Target, a bacterial DUF4125 family protein: MDRKQLLEKIIAREAAMFIAVKASEPADCQEMLKTFYLMREMSHSVLAADTLTSYLQDLETAAAAGRNLMTEKYARMENLIPSLNENELIYKIVDIEREWLSEVHKKYPLTIAVEGGFTTYAVCELETYSDATLNLYYRDIFLAATQKRNLVEERYQYLYGNLGFKDLEEVEALAQKRAAVKE

Starting minibinder: SEEALARSHRFARAFDRLARAGRGEEIPLDEAMAVFALFIDGRVDLSDPEAFDFLLALTNFLVYSPAPAKQIVYRTDRPGEIERIRDALLGR

Here is the predicted structure of the unmutated complex.
């Protein structure tokens, strides 16, 4: 299965779980799902194919067990249930990603904010992953770091590219011009 | 034309909900996601500086978004800016 097909299956599973979190049919469901798809594509855009294959297996295993990983993630973000996984790799990954977010903010200060929700989101997301997927995710993170890549920057580049910008430098230049006019 | 007009009305309603949130109301995450889809579709004139500022704020709220119960609080200190942005986006 090629990488594009993997992503399509992963996001279809995640979308089904996300829709099931809603108690009733939401207004503007098609518009909401378009945003959901882009945000999940952004998140997965930097991961290797074998990492994505392992994550698809995690999603299929959860579905077969009657679990909804989106419900569990959101419940964890609100501290409504105990930790789903306490693998130390979760915190090693989040430490690296948090440093990468700080670096991206320094490069693009008007474009990319450092919001207080990143750590909670990242930890709770990774708690839904199996140990096998966490090992592969950490490998991807570690390899990117040794290559002097910043995967948080690559995720934002993917997002703003899909919004029609050439790159983050273009977005930041526009933001700087806007700020200068406002004084 | 009829479809374009319908999309404009959906955007105006979503934008009005966000404007109410900026006056101290909160909106659900799914409504913020629905408004963001209009930027994905290229339906917003980003040469309008208020629309551009709004995209940046909305993007930062949505990326690594917290729990679904969290809501965006959008604020502006300029009288009439929200309404002016809405009018510009509806194409007059």
């Amino acid at each position: 299965m090629d990488r594009k097909q993997l992503l399509e299956k992963i996001i279809a599973r995640e979308a089904a779980m996300f829709i099931a979190v809603k108690a009733s049919e939401p207004a503007d469901c098609q518009e909401m799902l378009k945003t959901f798809y882009l945000m999940r594509e952004m998140s997965h855009s930097v991961l290797a194919a074998d990492t994505l294959t392992s994550y698809l297996q995690d999603l299929e295993t959860a579905a077969a067990a009657g679990r909804n990983l989106m419900t569990e993630k959101y419940a964890r973000m609100e501290n409504l249930i105990p930790s789903l996984n306490e693998n130390e790799l979760i915190y090693k990954i989040v430490d690296i990603e948090r440093e990468w977010l700080s670096e991206v903010h320094k490069k693009y200060p008007l474009t990319i904010a450092v919001e207080g929700g990143f750590t909670t989101y990242a930890v709770c997301e990774l708690e839904t992953y199996s140990d096998a997927t966490l090992n592969l995710y950490y490998r991807d993170i570690f390899l990117a770091a040794t290559q002097k890549r910043n995967l948080v920057e690559e995720r934002y580049q993917y997002l703003y590219g899909n919004l029609g910008f050439k790159d983050l430098e273009e977005v930041e230049a526009l933001a700087q011009k806007r700020a200068a006019v406002k004084e | 034309s009829e479809e374009a007009l319908a999309r404009s009305h959906r955007f105006a309603r979503a934008f009005d909900r966000l404007a109410r949130a900026g006056r101290g109301e909160e909106i659900p995450l799914d409504e913020a996601m629905a408004v963001f889809a209009l930027f994905i579709d290229g339906r917003v004139d980003l040469s309008d500086p208020e629309a551009f500022d709004f995209l940046l704020a909305l993007t930062n709220f949505l990326v690594y978004s917290p729990a679904p119960a969290k809501q965006i609080v959008y604020r502006t200190d300029r009288p009439g800016e929200i309404e002016r942005i809405r009018d510009a986006l509806l194409g007059r």

The complexes described here were modeled, and the binding outcomes were predicted from them; neither was measured.

## Step 1: P66T and A88R

Binder P66, in a loop, only grazed target Y74 and M77, and A88, in helix 5, had no lasting partner. Our calculations indicated that P66T with A88R favored complex formation, and this design became the current lead.

T66 settled against target M77, G117, T120 and Y121. R88 formed a salt bridge with target E72, although it also lay against the like-charged R67. Fuller packing at the loop or the new charge pair could have accounted for the gain.

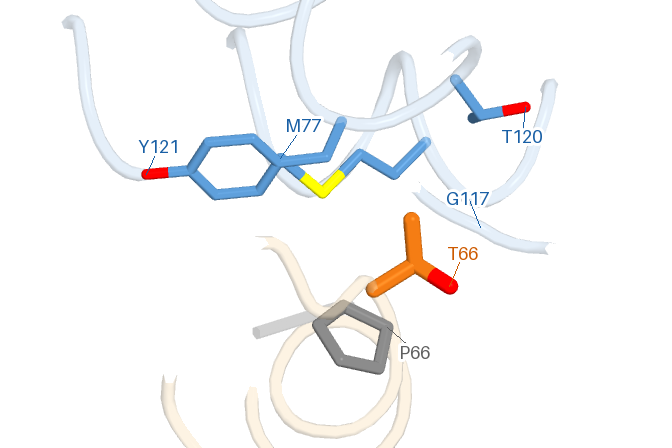
P66T beside target M77, G117, T120 and Y121, with the old side chain gray, the new one orange and target residues blue. Each close-up shows one of several predicted models, with close polar atoms joined by dashes; the text counts only contacts that most of the models share.

## Step 2: E25D and T76L

Neither binder E25, in a loop, nor T76, in helix 4, consistently reached the target. Compared with the current lead, E25D and T76L produced tighter predicted binding, and both were kept.

D25 stayed out of contact, whereas L76 met target V21. Pairing two aliphatic side chains was the likelier source of the benefit, although the leucine was not tested alone.

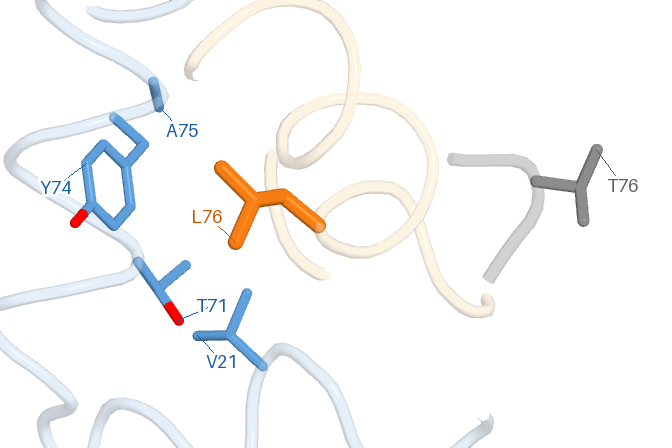
T76L near target V21, T71, Y74 and A75, with the old binder superimposed on the new pose.

## Step 3: L56Y, N60H and L76E

In binder helix 3, L56 rested on target Y160, and N60 hydrogen-bonded to the backbone of target T111 and A113. Binder L76 touched target V21. Together, the substitutions yielded a looser binder in the model and were dropped.

Y56 contacted target T111 instead of Y160. H60 reached target E115 and kept the bond to A113, but not the one to T111. E76 lost hold of the target, as might be expected of a carboxylate facing valine. Any of these losses could have contributed.

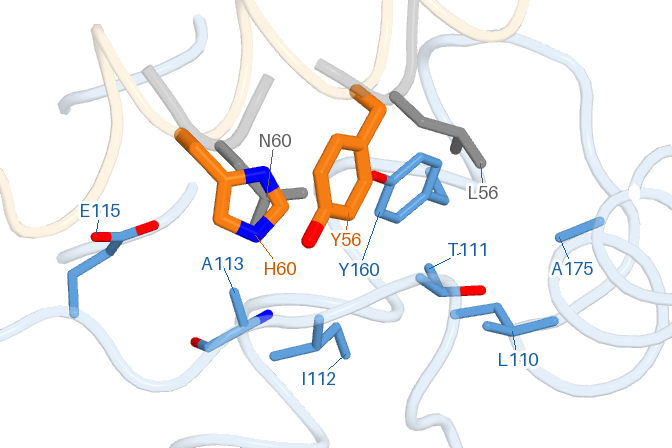
N60H and L56Y among target T111, A113, E115 and Y160.

## Step 4: L46M, F52W and I85Y

Binder loop residue L46 lay against target F165, while F52, in helix 3, fitted among target F165, V171, L174, A175 and R178. I85, in helix 5, touched target E72 and I81. Per the model, binding moved downward, so the current lead stood.

W52 and Y85 retained their partners, but M46 only brushed target F165, and the binder lost contacts with target A20, V21 and E78. The bulkier rings may have shifted its seating.

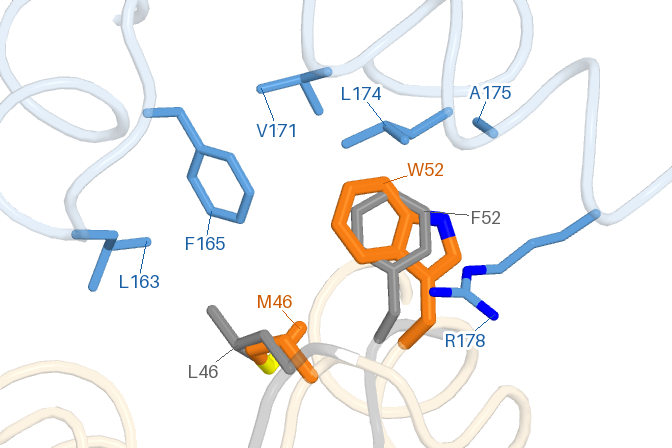
F52W and L46M beside target F165, V171, L174, A175 and R178.

## Step 5: M33V, D41W and R86I

In binder helix 2, M33 nestled among target F18, M32, T35 and F36, and D41 formed a salt bridge with target K34. R86, in helix 5, hydrogen-bonded to the backbone of target L80 and touched I81 and P82. The prediction was that these substitutions weakened binding, and none was retained.

V33 no longer reached target F18 or F36. W41 traded the salt bridge for packing against target Q30, E31 and K34, and I86 kept only target I81. Valine was plausibly too short for the aromatic pocket, though the other substitutions may have shared the cost.

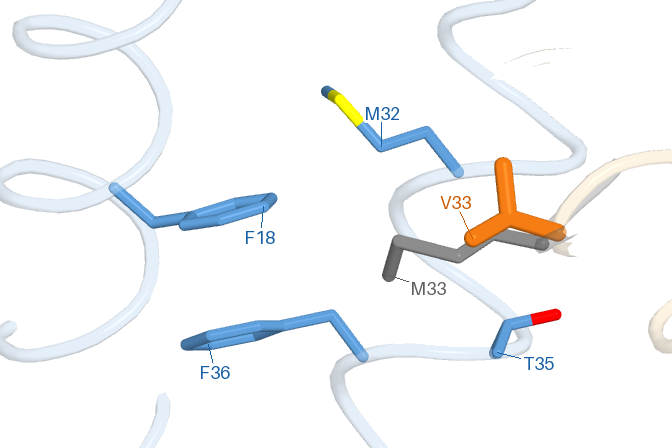
M33V with target F18, M32, T35 and F36.

## Step 6: L56R and L90V

Binder L56 leaned on target Y160, and L90, in helix 5, on target P82. The calculations indicated that L56R with L90V disfavored complex formation, and the pair was set aside.

R56 left target Y160, touching A175 and hydrogen-bonding to the backbone of L110, while V90 fell out of contact. New polar interactions, including salt bridges from binder R10 to target D28 and E31, apparently did not repay the lost leucine packing.

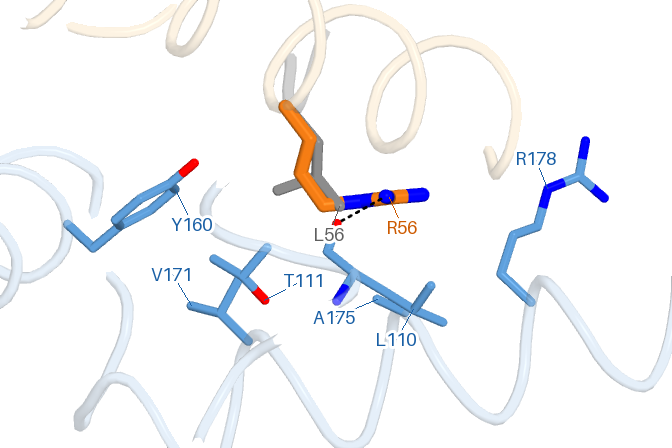
L56R among target L110, T111, Y160 and A175.

## Step 7: F36W and R86E

Binder F36, in helix 2, sat against target T35, M39 and L163, and R86 engaged the target loop from L80 to P82. Compared with the current lead, F36W and R86E produced looser predicted binding and were not adopted.

W36 spread over target T35, L38, M39, L159 and L163, whereas E86 retained only target P82. Binder I40 also lost contact with target T35. The indole may have crowded its neighbors, or the charge reversal may have loosened the hold on the loop.

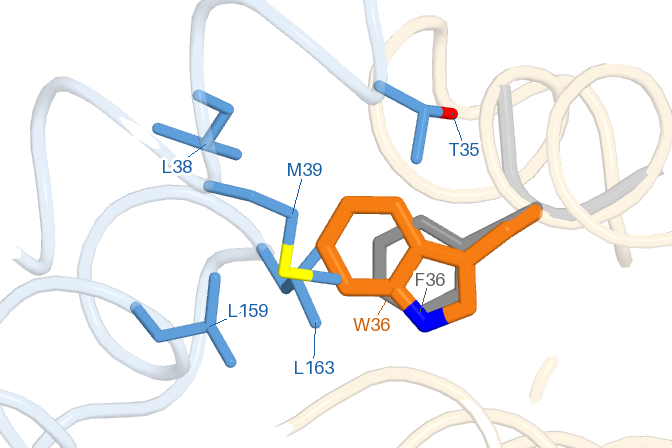
F36W against target T35, L38, M39, L159 and L163.

## Step 8: S8V, G24P and Y74H

Binder S8 in helix 1, G24 in a loop and Y74 in helix 4 all lacked stable contact with the target. The substitutions yielded a tighter binder in the model, which became the current lead.

None of the new side chains engaged the target either. Elsewhere, binder R7 gained a salt bridge with target E31, while binder D30 lost one with target K22. The contacts did not explain the result, though proline might have stiffened the loop.

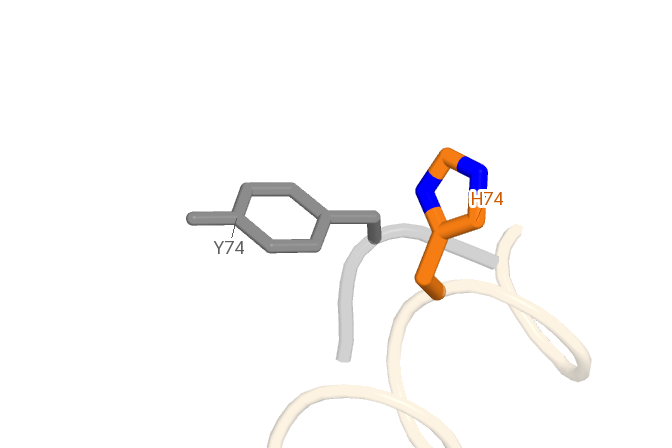
Binder substitution Y74H, with no target residue near enough to be drawn.

## Step 9: L46R and D53F

Binder L46 touched target F165, and D53, in helix 3, formed salt bridges with target R178 and K182. Per the model, binding moved neither up nor down to any clear degree, and the current lead was retained.

R46 still met target F165 and added a hydrogen bond to the backbone of L163. F53 lay along target A175, R178 and A179. These interactions may have offset the lost salt bridges.

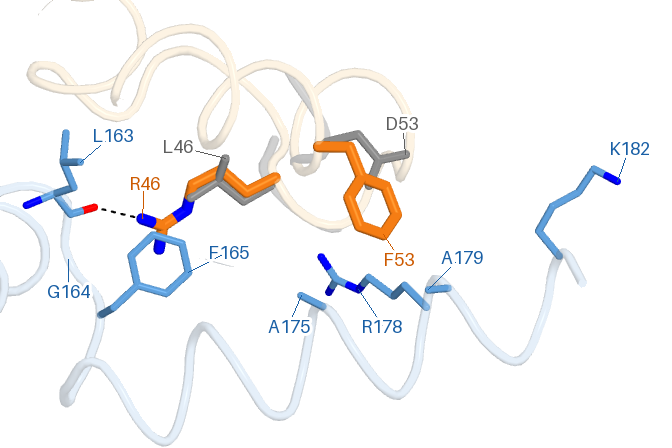
L46R and D53F near target L163, F165, A175, R178 and K182.

## Step 10: F39M and T66M

Binder F39, in helix 2, skimmed target L163, while T66 contacted target M77, G117, T120 and Y121. The prediction was that F39M and T66M left binding essentially unchanged, and neither was kept.

M39 remained peripheral, and M66 held every partner except target Y121. The threonine hydroxyl and the contact with that tyrosine therefore appeared dispensable.

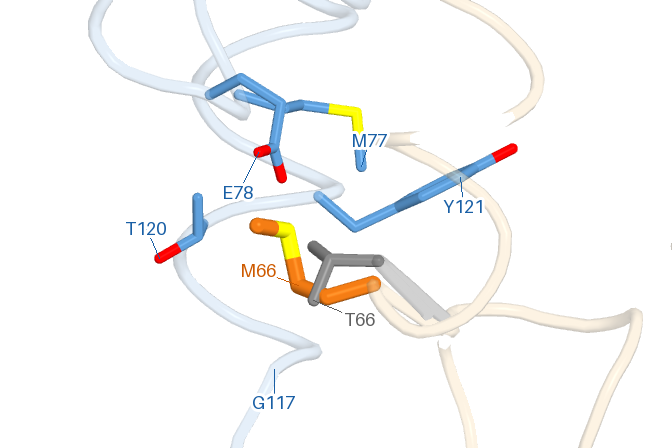
T66M beside target M77, G117, T120 and Y121.

## Step 11: F52H, V63Y and A69I

Binder F52 occupied the largely nonpolar patch around target V171. Loop residue V63 met target M39, M42 and Y156, and A69, in helix 4, met target M77 and E78. Our calculations indicated that the substitutions disfavored complex formation, and they were discarded.

H52 lost target V171 and A175, Y63 lost target M39, and I69 exchanged target E78 for Y74. Histidine was probably too small and polar for its patch. Y63 may also have displaced neighboring binder Y64, which lost contacts with target R155 and Y156.

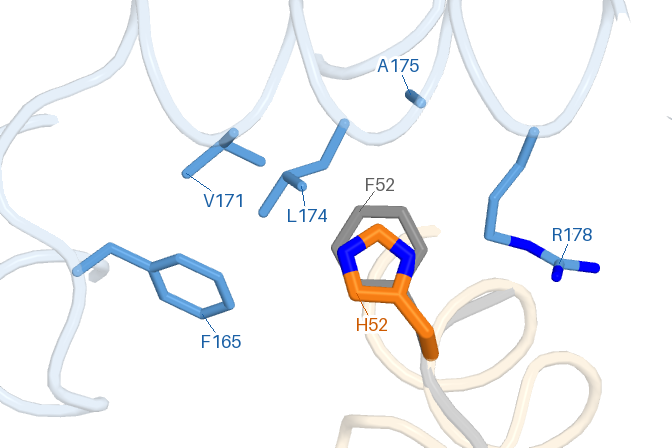
F52H among target F165, V171, L174, A175 and R178.

## Step 12: F39Y and D41Q

Binder F39 made only glancing contact with target L163, and D41 paired with target K34. Compared with the current lead, F39Y and D41Q produced roughly equivalent predicted binding and were not carried forward.

Y39 stayed at the margin. Q41 still touched target K34 and hydrogen-bonded to E31, suggesting that a neutral polar group could stand in for the charge.

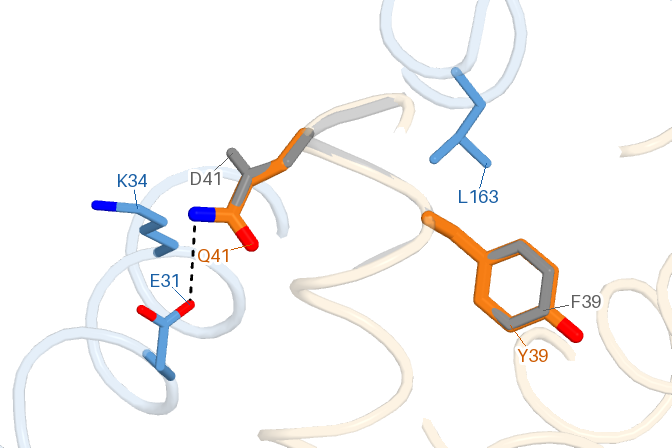
D41Q and F39Y with target E31, K34 and L163.

## Step 13: I40V and I85L

Binder I40, in helix 2, rested on target K34, T35 and L38, and I85 on target E72 and I81. The substitutions yielded a binder modeled as about equal to the current lead, which stayed in place.

V40 gave up target T35, and L85 kept both partners. Binder R86 lost its hydrogen bond to target L80, and binder R88 its contacts with target R67 and E72, so none of those interactions seemed essential.

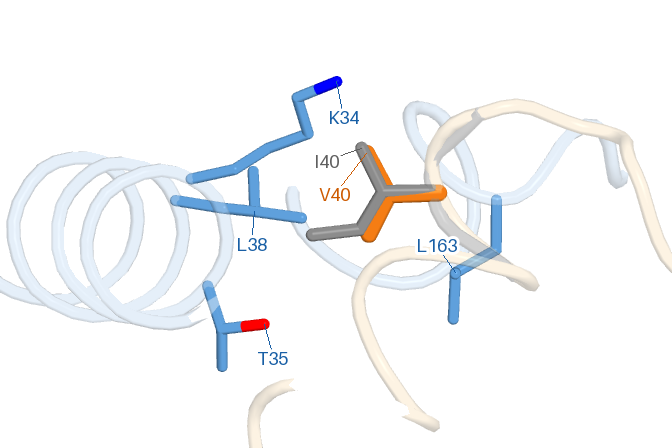
I40V near target K34, T35, L38 and L163.

## Step 14: I40S and D41W

Binder I40 and D41 both contacted target K34, with the isoleucine also reaching T35 and L38. Per the model, binding after I40S and D41W stayed about level, and the current lead was unchanged.

S40 made only faint contacts, while W41 lay against target E31 and K34. Either this edge of helix 2 contributed little, or the indole made up for the lost packing. Its tolerance here suggested that the decline in step 5 owed more to M33V or R86I.

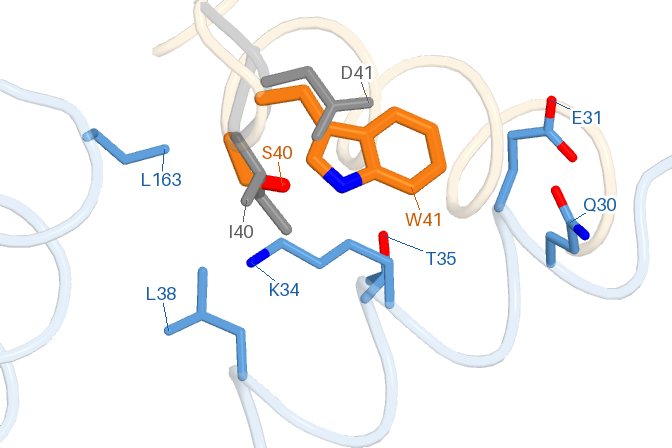
I40S and D41W beside target E31, K34, T35 and L38.

## Step 15: T66N and R86Y

Binder T66 sat among target M77, G117, T120 and Y121, and R86 hydrogen-bonded to the backbone of target L80. The prediction was that T66N and R86Y weakened binding, and both were dropped.

N66 kept only target G117 and T120, and Y86 replaced the hydrogen bond with packing against target I81 and P82. The tolerated M66 had preserved contact with target M77, so losing that nonpolar partner may have mattered. Removal of the arginine was also a plausible cause.

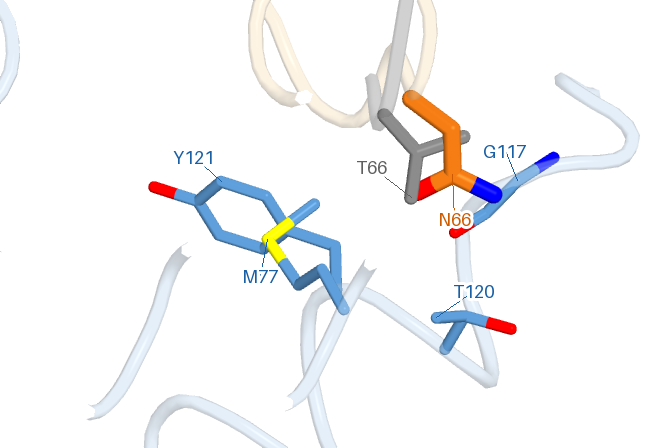
T66N with target M77, G117, T120 and Y121.

## The final design and what the predictions favored

The best design was the lead established in step 8: SEEALARVHRFARAFDRLARAGRPDEIPLDEAMAVFALFIDGRVDLSDPEAFDFLLALTNFLVYSTAPAKQIVHRLDRPGEIERIRDRLLGR

It carried S8V, G24P, E25D, P66T, Y74H, T76L and A88R. Its predicted binding was far better than that of the starting design, and its interface was modeled with confidence.

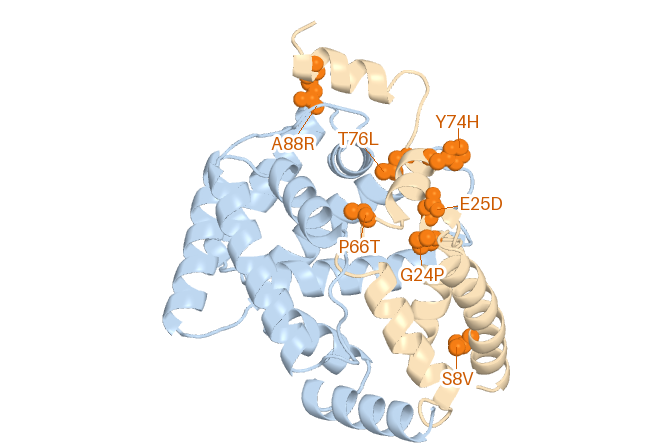
The whole final complex, with the target pale blue, the binder pale orange and side chains that differ from the start as orange spheres.

The predictions favored a broad nonpolar interface built from closely fitting side chains. In binder helix 2, this meant a long, flexible M33 reaching target F18 and F36, and a phenylalanine at position 36 against target M39 and L163. In helix 3, it meant F52 on the patch around target F165 and V171, L56 on target Y160, and the amide of N60 bonded to the target backbone. Binder V63 and Y64 continued the packing around target Y156.

The favored designs extended this surface with a leucine at position 76 beside target V21, and a threonine at position 66 reaching target M77, where methionine also served. Arginine appeared preferable at position 86, since every design replacing it fared worse, although its hydrogen bond alone did not explain why. Binder positions 39, 40, 41 and 53 were permissive, and several salt bridges could be lost without a clear predicted cost.

The predictions argued against shortening binder M33, enlarging F36 or V63, replacing F52 with tryptophan or histidine, and putting polar or charged groups in place of L56 or L76. Each of these cautions was an inference from substitutions made in combination.